Designing a minibinder against a Sporosarcina DnaD domain protein

The target is a DnaD domain protein from Sporosarcina. Its binding site is mostly helical, with aromatic and aliphatic residues lying among polar and charged ones. The starting binder has 70 residues and presents two helices joined by an acidic loop. All structures and binding effects described here are computed, and none has been measured.

Target sequence: MNEQEGTLIDYFESTEPIEMLVEIGGHSPLPADVKLINRLETLHGLTKPVINVLLQYVILSENGKIQQTSVLSMASHLEMNNIKTAQQAFEFFKTQHALKKKWTEKNLREQGGKDLRLFTSDETYKKFTEILQHNGHTNLDDGFQSLVNQAYKEYIEIEQNSPEASLVKKH

Starting binder sequence: SLRNMSRADLERYLRSTQILIDAVERRLRDNDDDDDDDDDDDDVDALENILFVLEMEFSVLVYLIRRMSQ

Predicted complex (target, then binder):
């Protein structure tokens, strides 16, 4: 166990879930967050450290958002596997992160996905990774797809407001 | 614990974490270029796990520093 992982585990073991969410979001606790945490404790029997790791994992994996369906699904898996401590939860989510990444890559290949190799300046790479971290992406492939989707959304909006688009629109 | 660290110590830790993230990401890019000698993906999986830990820690450090700035 490296020192950085131990420090992170200590943070999760010593932090109240509501307090952690306030630190992450920078705002007062939302009633929905309070209800979710209470449900995780009472219905799924999760310990506070496990709840902390679960919520942070979902936020990091899901573009900075707490998707309630994802949280509740993973809570059931944590319950079924008798995960009680932050360290146990951390090991569980390392495995889940690796499996999700392998599964995503396999599905993309089966759908005709393309490998893309890019050379770029150090400055552009730093900007790219900074944006991905801000958006909660831990995977460069997911982050790239998210940025392309956002840029394409903006491109389509411009196309729809173009005089040329008005004359030839098919959709 | 992270909550008891001074702002200066948190900022130092954040910079060190960023350097490690950059180093791990570079090694992951280099592994994608290799035509591996039938080595399994254990090295890539280990780097991915390290990156996961570092990114979770980076997120926590950013939020703790942000609260001290306000």
């Amino acid at each position: 166990m490296n020192e950085q992982e131990g420090t992170l585990i200590d943070y999760f073991e010593s932090t109240e879930p509501i307090e952690m969410l306030v630190e992450i979001g920078g705002h007062s606790p939302l009633p929905a967050d309070v209800k979710l945490i209470n449900r995780l404790e009472t219905l799924h029997g999760l310990t506070k450290p496990v709840i902390n790791v679960l919520l942070q994992y979902v936020i990091l994996s899901e573009n900075g958002k707490i998707q309630q369906t994802s949280v509740l699904s993973m809570a059931s898996h944590l319950e079924m596997n008798n995960i009680k401590t932050a360290q146990q939860a951390f090991e569980f989510f390392k495995t889940q992160h690796a499996l999700k990444k392998k599964w995503t890559e396999k599905n993309l290949r089966e759908q005709g996905g393309k490998d893309l190799r890019l050379f770029t300046s150090d400055e552009t790479y730093k900007k790219f990774t900074e944006i991905l971290q801000h958006n909660g992406h831990t995977n460069l492939d997911d982050g790239f797809q998210s940025l392309v989707n956002q840029a394409y959304k903006e491109y389509i909006e411009i196309e729809q407001n173009s005089p040329e688009a008005s004359l030839v629109k098919k959709h | 614990s992270l909550r008891n660290m001074s702002r200066a110590d948190l900022e130092r830790y954040l910079r060190s974490t960023q350097i490690l993230i950059d180093a791990v990401e570079r090694r992951l890019r280099d592994n994608d270029d290799d035509d591996d000698d039938d080595d399994d993906d254990d090295d890539v999986d280990a780097l991915e796990n390290i990156l996961f830990v570092l990114e979770m820690e980076f997120s926590v450090l950013v939020y703790l520093i942000r609260r001290m700035s306000q």

Each candidate adds mutations to the parent, the best binder found up to that point.

1. What does Y13->F + D33->R + D45->E do to the starting binder? The combination is predicted to be neutral, so the parent stays. In the first helix, Y13 only grazes the target's E3, Q4 and T7, whereas F13 packs against Q4. The binder's loop residue D33 forms a salt bridge with the target's R117, and R33 still touches that arginine but brings like charges together. In the second helix, E45 gives up the salt bridge from D45 to the target's K102 and just brushes A98. These bridges may contribute little, or the new packing may offset their loss.

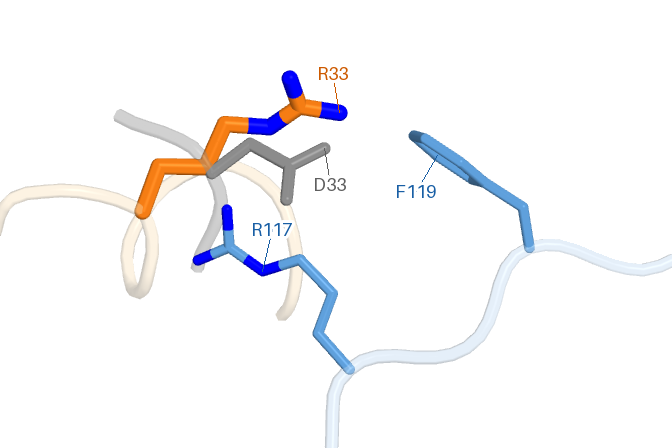
D33->R is shown near the target's R117 and F119, with the old side chain gray, the new one orange and target residues blue. Each close-up shows one of several predicted models, with close polar atoms joined by dashes; the text counts only contacts that most of the models share.

2. How does R3->S + Q18->L + F52->T fare? It is predicted to impair binding, and the candidate has no reliable pose. In the parent, R3 in the N-terminal loop packs against the target's Y11 and E19 and pairs with E19 and E23. Q18, in the first helix, hardly reaches the target's Q133, while F52, in the second, nestles among the target's Y57, F93, K94 and H97. Losing the positive charge or the ring could be costly, but their effects cannot be separated here.

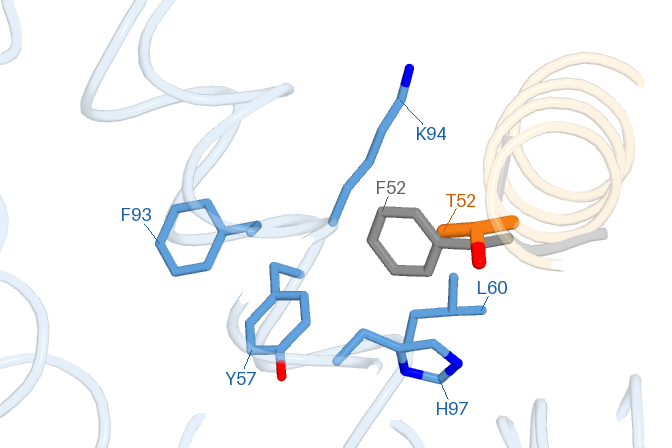
F52->T is laid onto the parent's pose, with the target's Y57, L60, F93, K94 and H97.

3. What follows from R3->E + E25->A + S59->A? The predicted effect is negative, and the binder cannot be placed with confidence. Glutamate replaces the arginine that pairs with the target's acidic E19 and E23, which could turn attraction into repulsion. The alanines also remove hydrogen-bonding groups: E25 in the first helix bonds to the target's Y125, and S59 in the second to its Q56. Any of these changes could contribute.

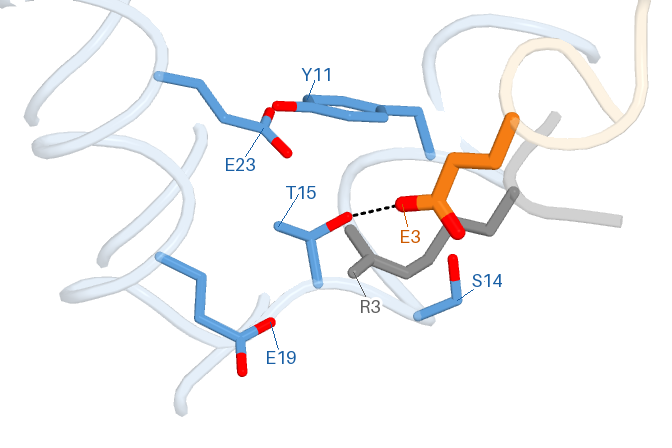
R3->E is shown with the target's Y11, S14, T15, E19 and E23.

4. What happens with F52->H alone? This mutation is predicted to be deleterious and leaves the pose uncertain. Histidine keeps a ring, but it is smaller and more polar than phenylalanine. The pocket formed by the target's Y57, F93, K94 and H97 probably needs a larger nonpolar surface.

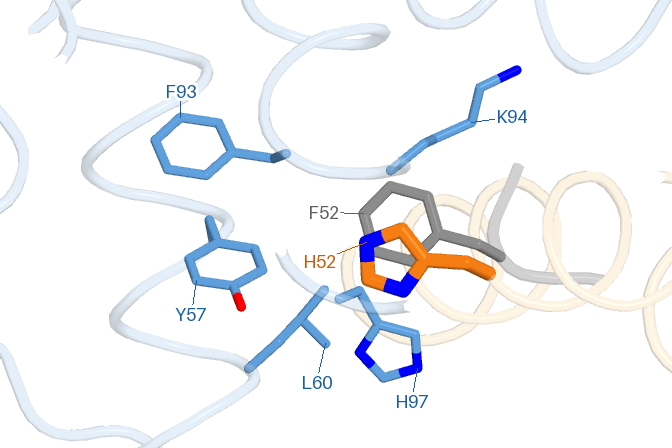
F52->H is shown among the target's Y57, L60, F93, K94 and H97.

5. How does the binder respond to L20->I + L54->M + E55->F? Together they are predicted to impair binding, with no dependable pose. L20 in the first helix and L54 in the second make only glancing contact with the target's Q4, while E55 rests against its T138. Phenylalanine replaces a charge with a bulky ring, and the other mutations might disturb the binder's own packing. The contacts do not identify a cause.

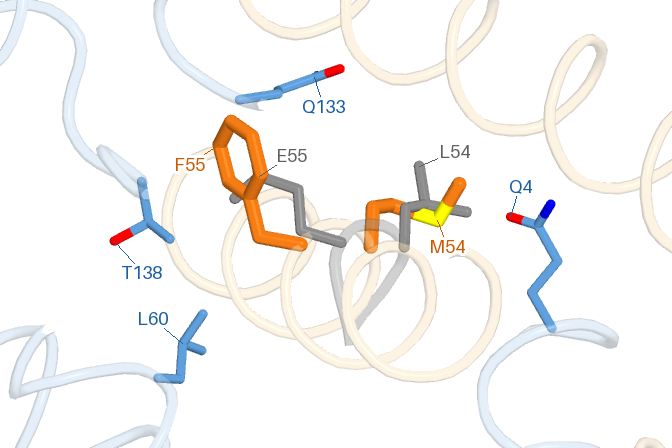
E55->F and L54->M are shown with the target's Q4, L60, Q133 and T138.

6. What is the effect of E55->D? It is predicted to be neutral, and the parent is retained. The side chain keeps its negative charge but is shorter, and it packs against the target's L60 instead of T138. That particular contact with T138 therefore seems replaceable.

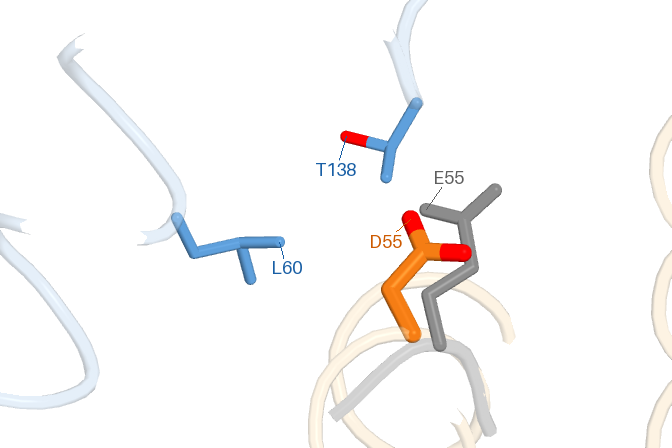
E55->D is shown with the target's L60 and T138.

7. What about L64->I, late in the second helix? Predicted binding is essentially unchanged, so the mutation is not kept. L64 skims the target's E23, whereas I64 packs against its Y11. Elsewhere, the binder's E25 gains contact with the target's L140, and its V60 trades the target's L8 for Q56. The binder's E48 stops packing against K101, and its R67 loses the salt bridge to E23. The gains and losses appear to cancel.

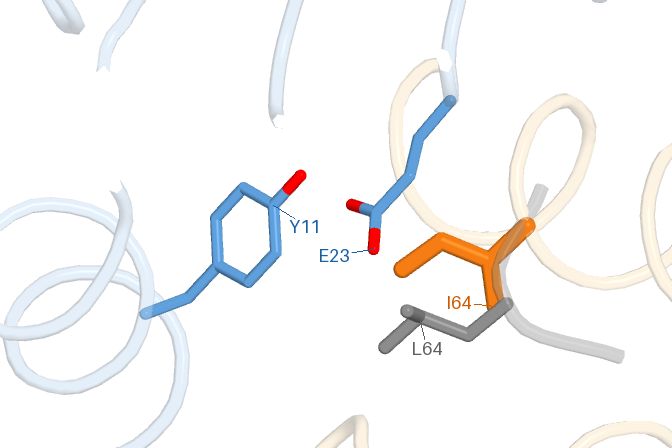
L64->I is shown with the target's Y11 and E23.

8. What does F52->V do? Its predicted effect is negative, and no trustworthy pose emerges. Valine is nonpolar, but it is probably too short to span the space between the target's Y57, F93, K94 and H97. Together with the histidine result, this suggests that the pocket needs both size and hydrophobic character.

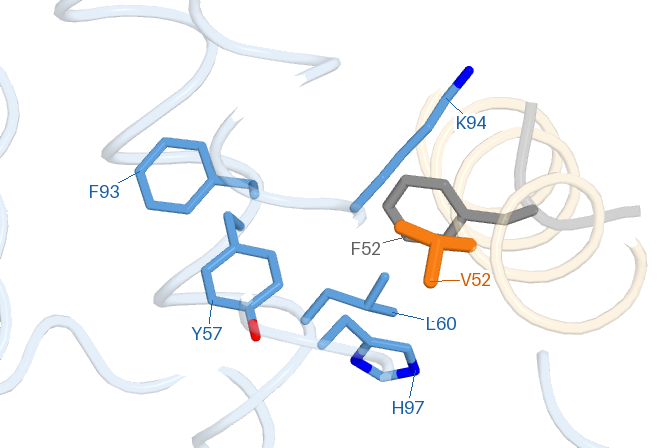
F52->V is shown among the target's Y57, L60, F93, K94 and H97.

9. How does V53->T, in the second helix, compare? It is predicted to be strongly beneficial, and this candidate becomes the parent. Threonine packs against the target's E5 and F90 just as valine does, and the binder's V60 gains contact with the target's Q56. Exchanging a methyl group for a hydroxyl preserves the shape and may suit a spot shared by a charged residue and an aromatic one. No new hydrogen bond appears, however, and the contacts do not account for so large a gain.

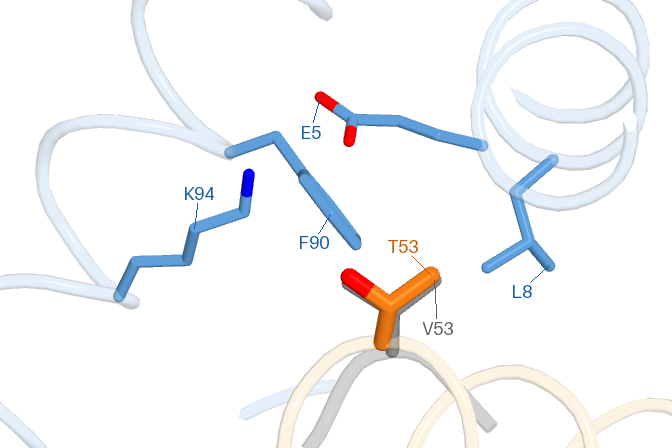
V53->T is shown with the target's E5, L8, F90 and K94.

10. What comes of L2->D, in the N-terminal loop? It is predicted to impair binding severely, and the pose becomes unreliable. The parent's L2 lies against the target's T7 and Y11. Aspartate substitutes a short, charged group that is costly to shield from water, so it is probably a poor cover for the tyrosine ring.

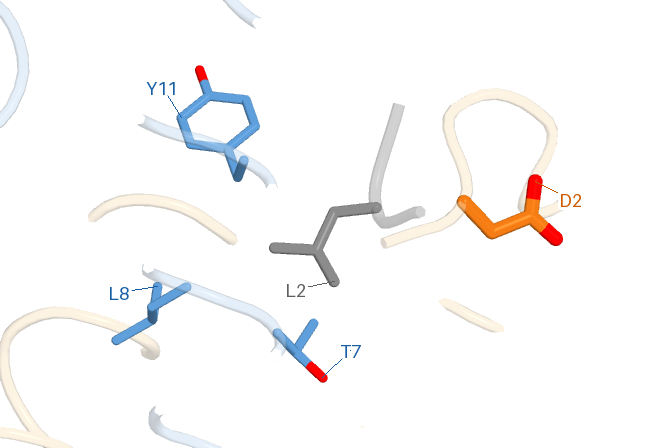
L2->D is laid onto the parent's pose, with the target's T7, L8 and Y11.

11. What is the result of R67->I, near the end of the second helix? The predicted effect is strongly negative, with no well-defined pose. The parent's R67 packs against the target's E23. Isoleucine is shorter, branches close to the backbone and has no polar tip, so it may lack the reach or the chemistry to lie along that glutamate.

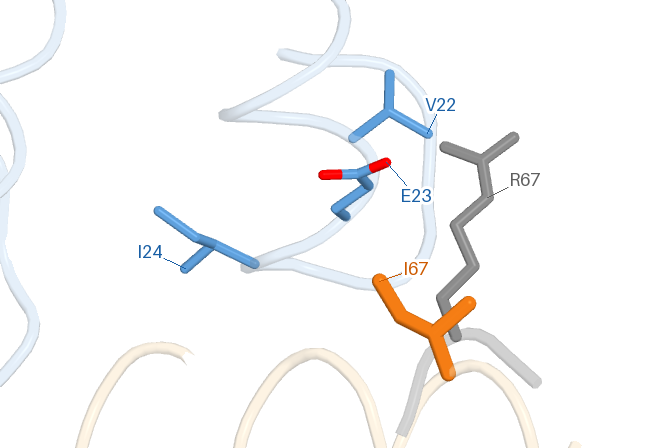
R67->I is shown with the target's V22, E23 and I24.

12. How does E57->S, midway along the second helix, affect the binder? It is predicted to improve binding greatly and is carried forward alongside T53. The binder's E57 packs against the target's Q4 and L8, whereas S57 forms a hydrogen bond with Q4. That glutamine also gains a hydrogen bond from the binder's T17 and packing from its T53 and L54. A small, uncharged side chain seems to let both helices settle around Q4, and it also removes a charge from beside the target's nonpolar L8.

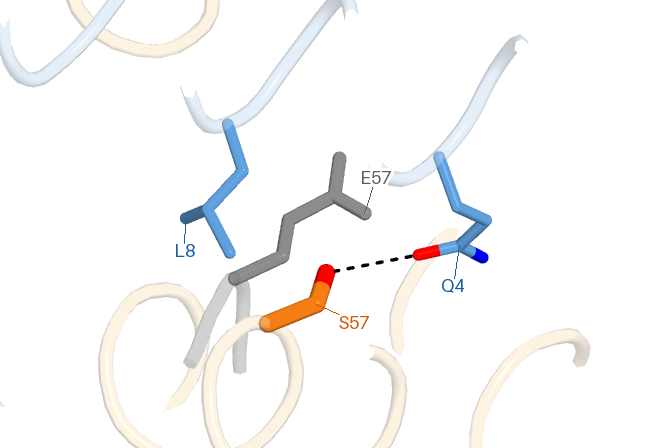
E57->S is shown with the target's Q4 and L8.

13. What happens with T53->F? This mutation is predicted to be highly deleterious, so T53 stays. The ring keeps contact with the target's E5 and F90 and reaches L8, but no longer packs against Q4. The binder's S57 loses its hydrogen bond to Q4, its L54 loses packing there, and its V60 parts from the target's Q56. The extra bulk probably pushes the helix out of its close fit.

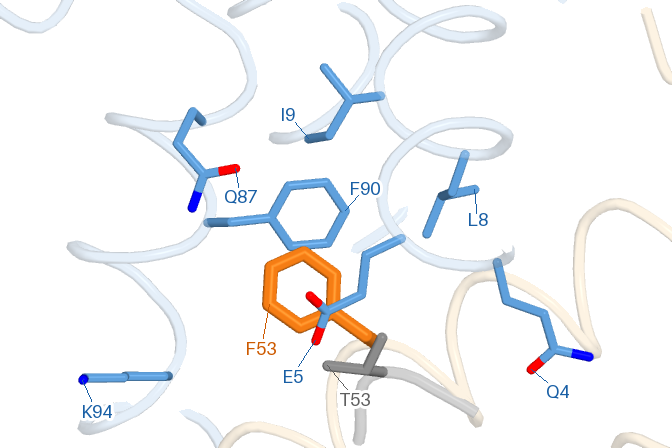
T53->F is shown with the target's Q4, E5, L8, I9, Q87, F90 and K94.

14. What does F58->H, also in the second helix, change? It is predicted to be neutral and is not adopted. Neither side chain makes lasting contact with the target, which probably explains why an exchange that is costly at binder position 52 matters little here.

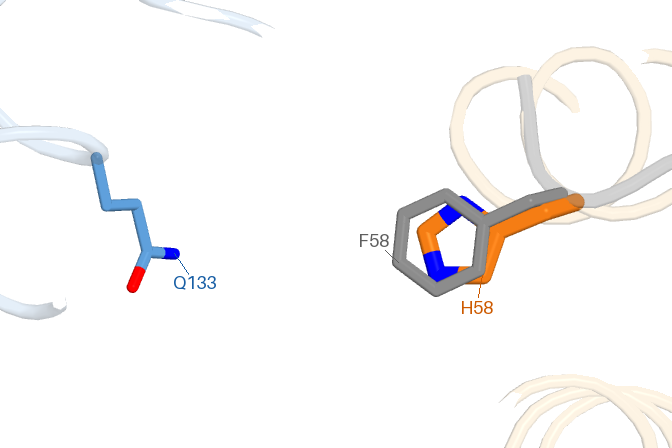
F58->H is shown near the target's Q133.

15. How does F58->H + S59->L + R67->Y perform? The combination is predicted to be beneficial, and all three mutations are kept. H58 only grazes the target's Q133. The binder's L59 exchanges serine's hydrogen bond to Q56 for hydrophobic packing against the target's I59 and L60. Y67 gives up arginine's salt bridge to the target's E23 but packs against both V22 and E23, offering length and a polar tip that isoleucine lacks. Elsewhere, the binder's E25 regains its hydrogen bond to the target's Y125, while its V60 and L64 gain packing against the target's F12 and E23, respectively. Since F58->H alone is neutral, the gain probably involves L59, Y67 or both, though neither is tested alone.

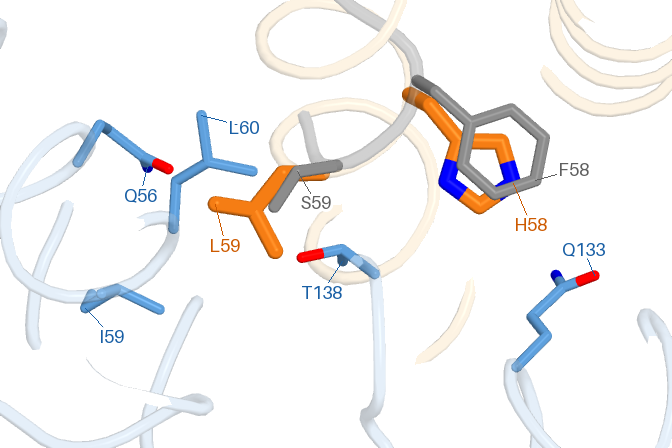
S59->L and F58->H are shown with the target's Q56, I59, L60, Q133 and T138.

The best design overall carries V53->T + E57->S + F58->H + S59->L + R67->Y. It is predicted to bind far better than the starting binder, and its interface is modelled with confidence.

Final binder sequence: SLRNMSRADLERYLRSTQILIDAVERRLRDNDDDDDDDDDDDDVDALENILFTLEMSHLVLVYLIRYMSQ

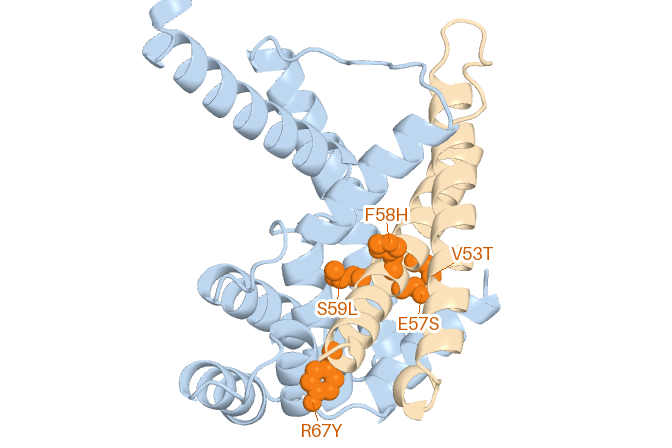
The final complex shows the target in pale blue and the binder in pale orange, with side chains that differ from the start as orange spheres.

The predictions favor a binder whose second helix carries most of the interface. Position 52 suits a large hydrophobic ring, which in the final design meets the target's Y57, L60, F90, F93, K94 and H97. The binder's M56 and V60, never varied, continue this nonpolar face across the target's F12 and its neighbors. Around the target's Q4 and E5, small hydroxyl-bearing side chains are favored, with threonine at binder position 53 and serine at 57. Leucine at 59 and tyrosine at 67 extend the packing, although they are supported only as part of a combination.

At the binder's N-terminus, the predictions favor keeping L2 against the target's Y11 and, less certainly, R3 beside its E19 and E23. Binder position 55 accepts either acidic residue, and 58 and 64 also show some tolerance. The changes to avoid are a smaller or more polar side chain at 52, a bulky ring at 53, an acidic residue at 2 and a short, branched, nonpolar one at 67.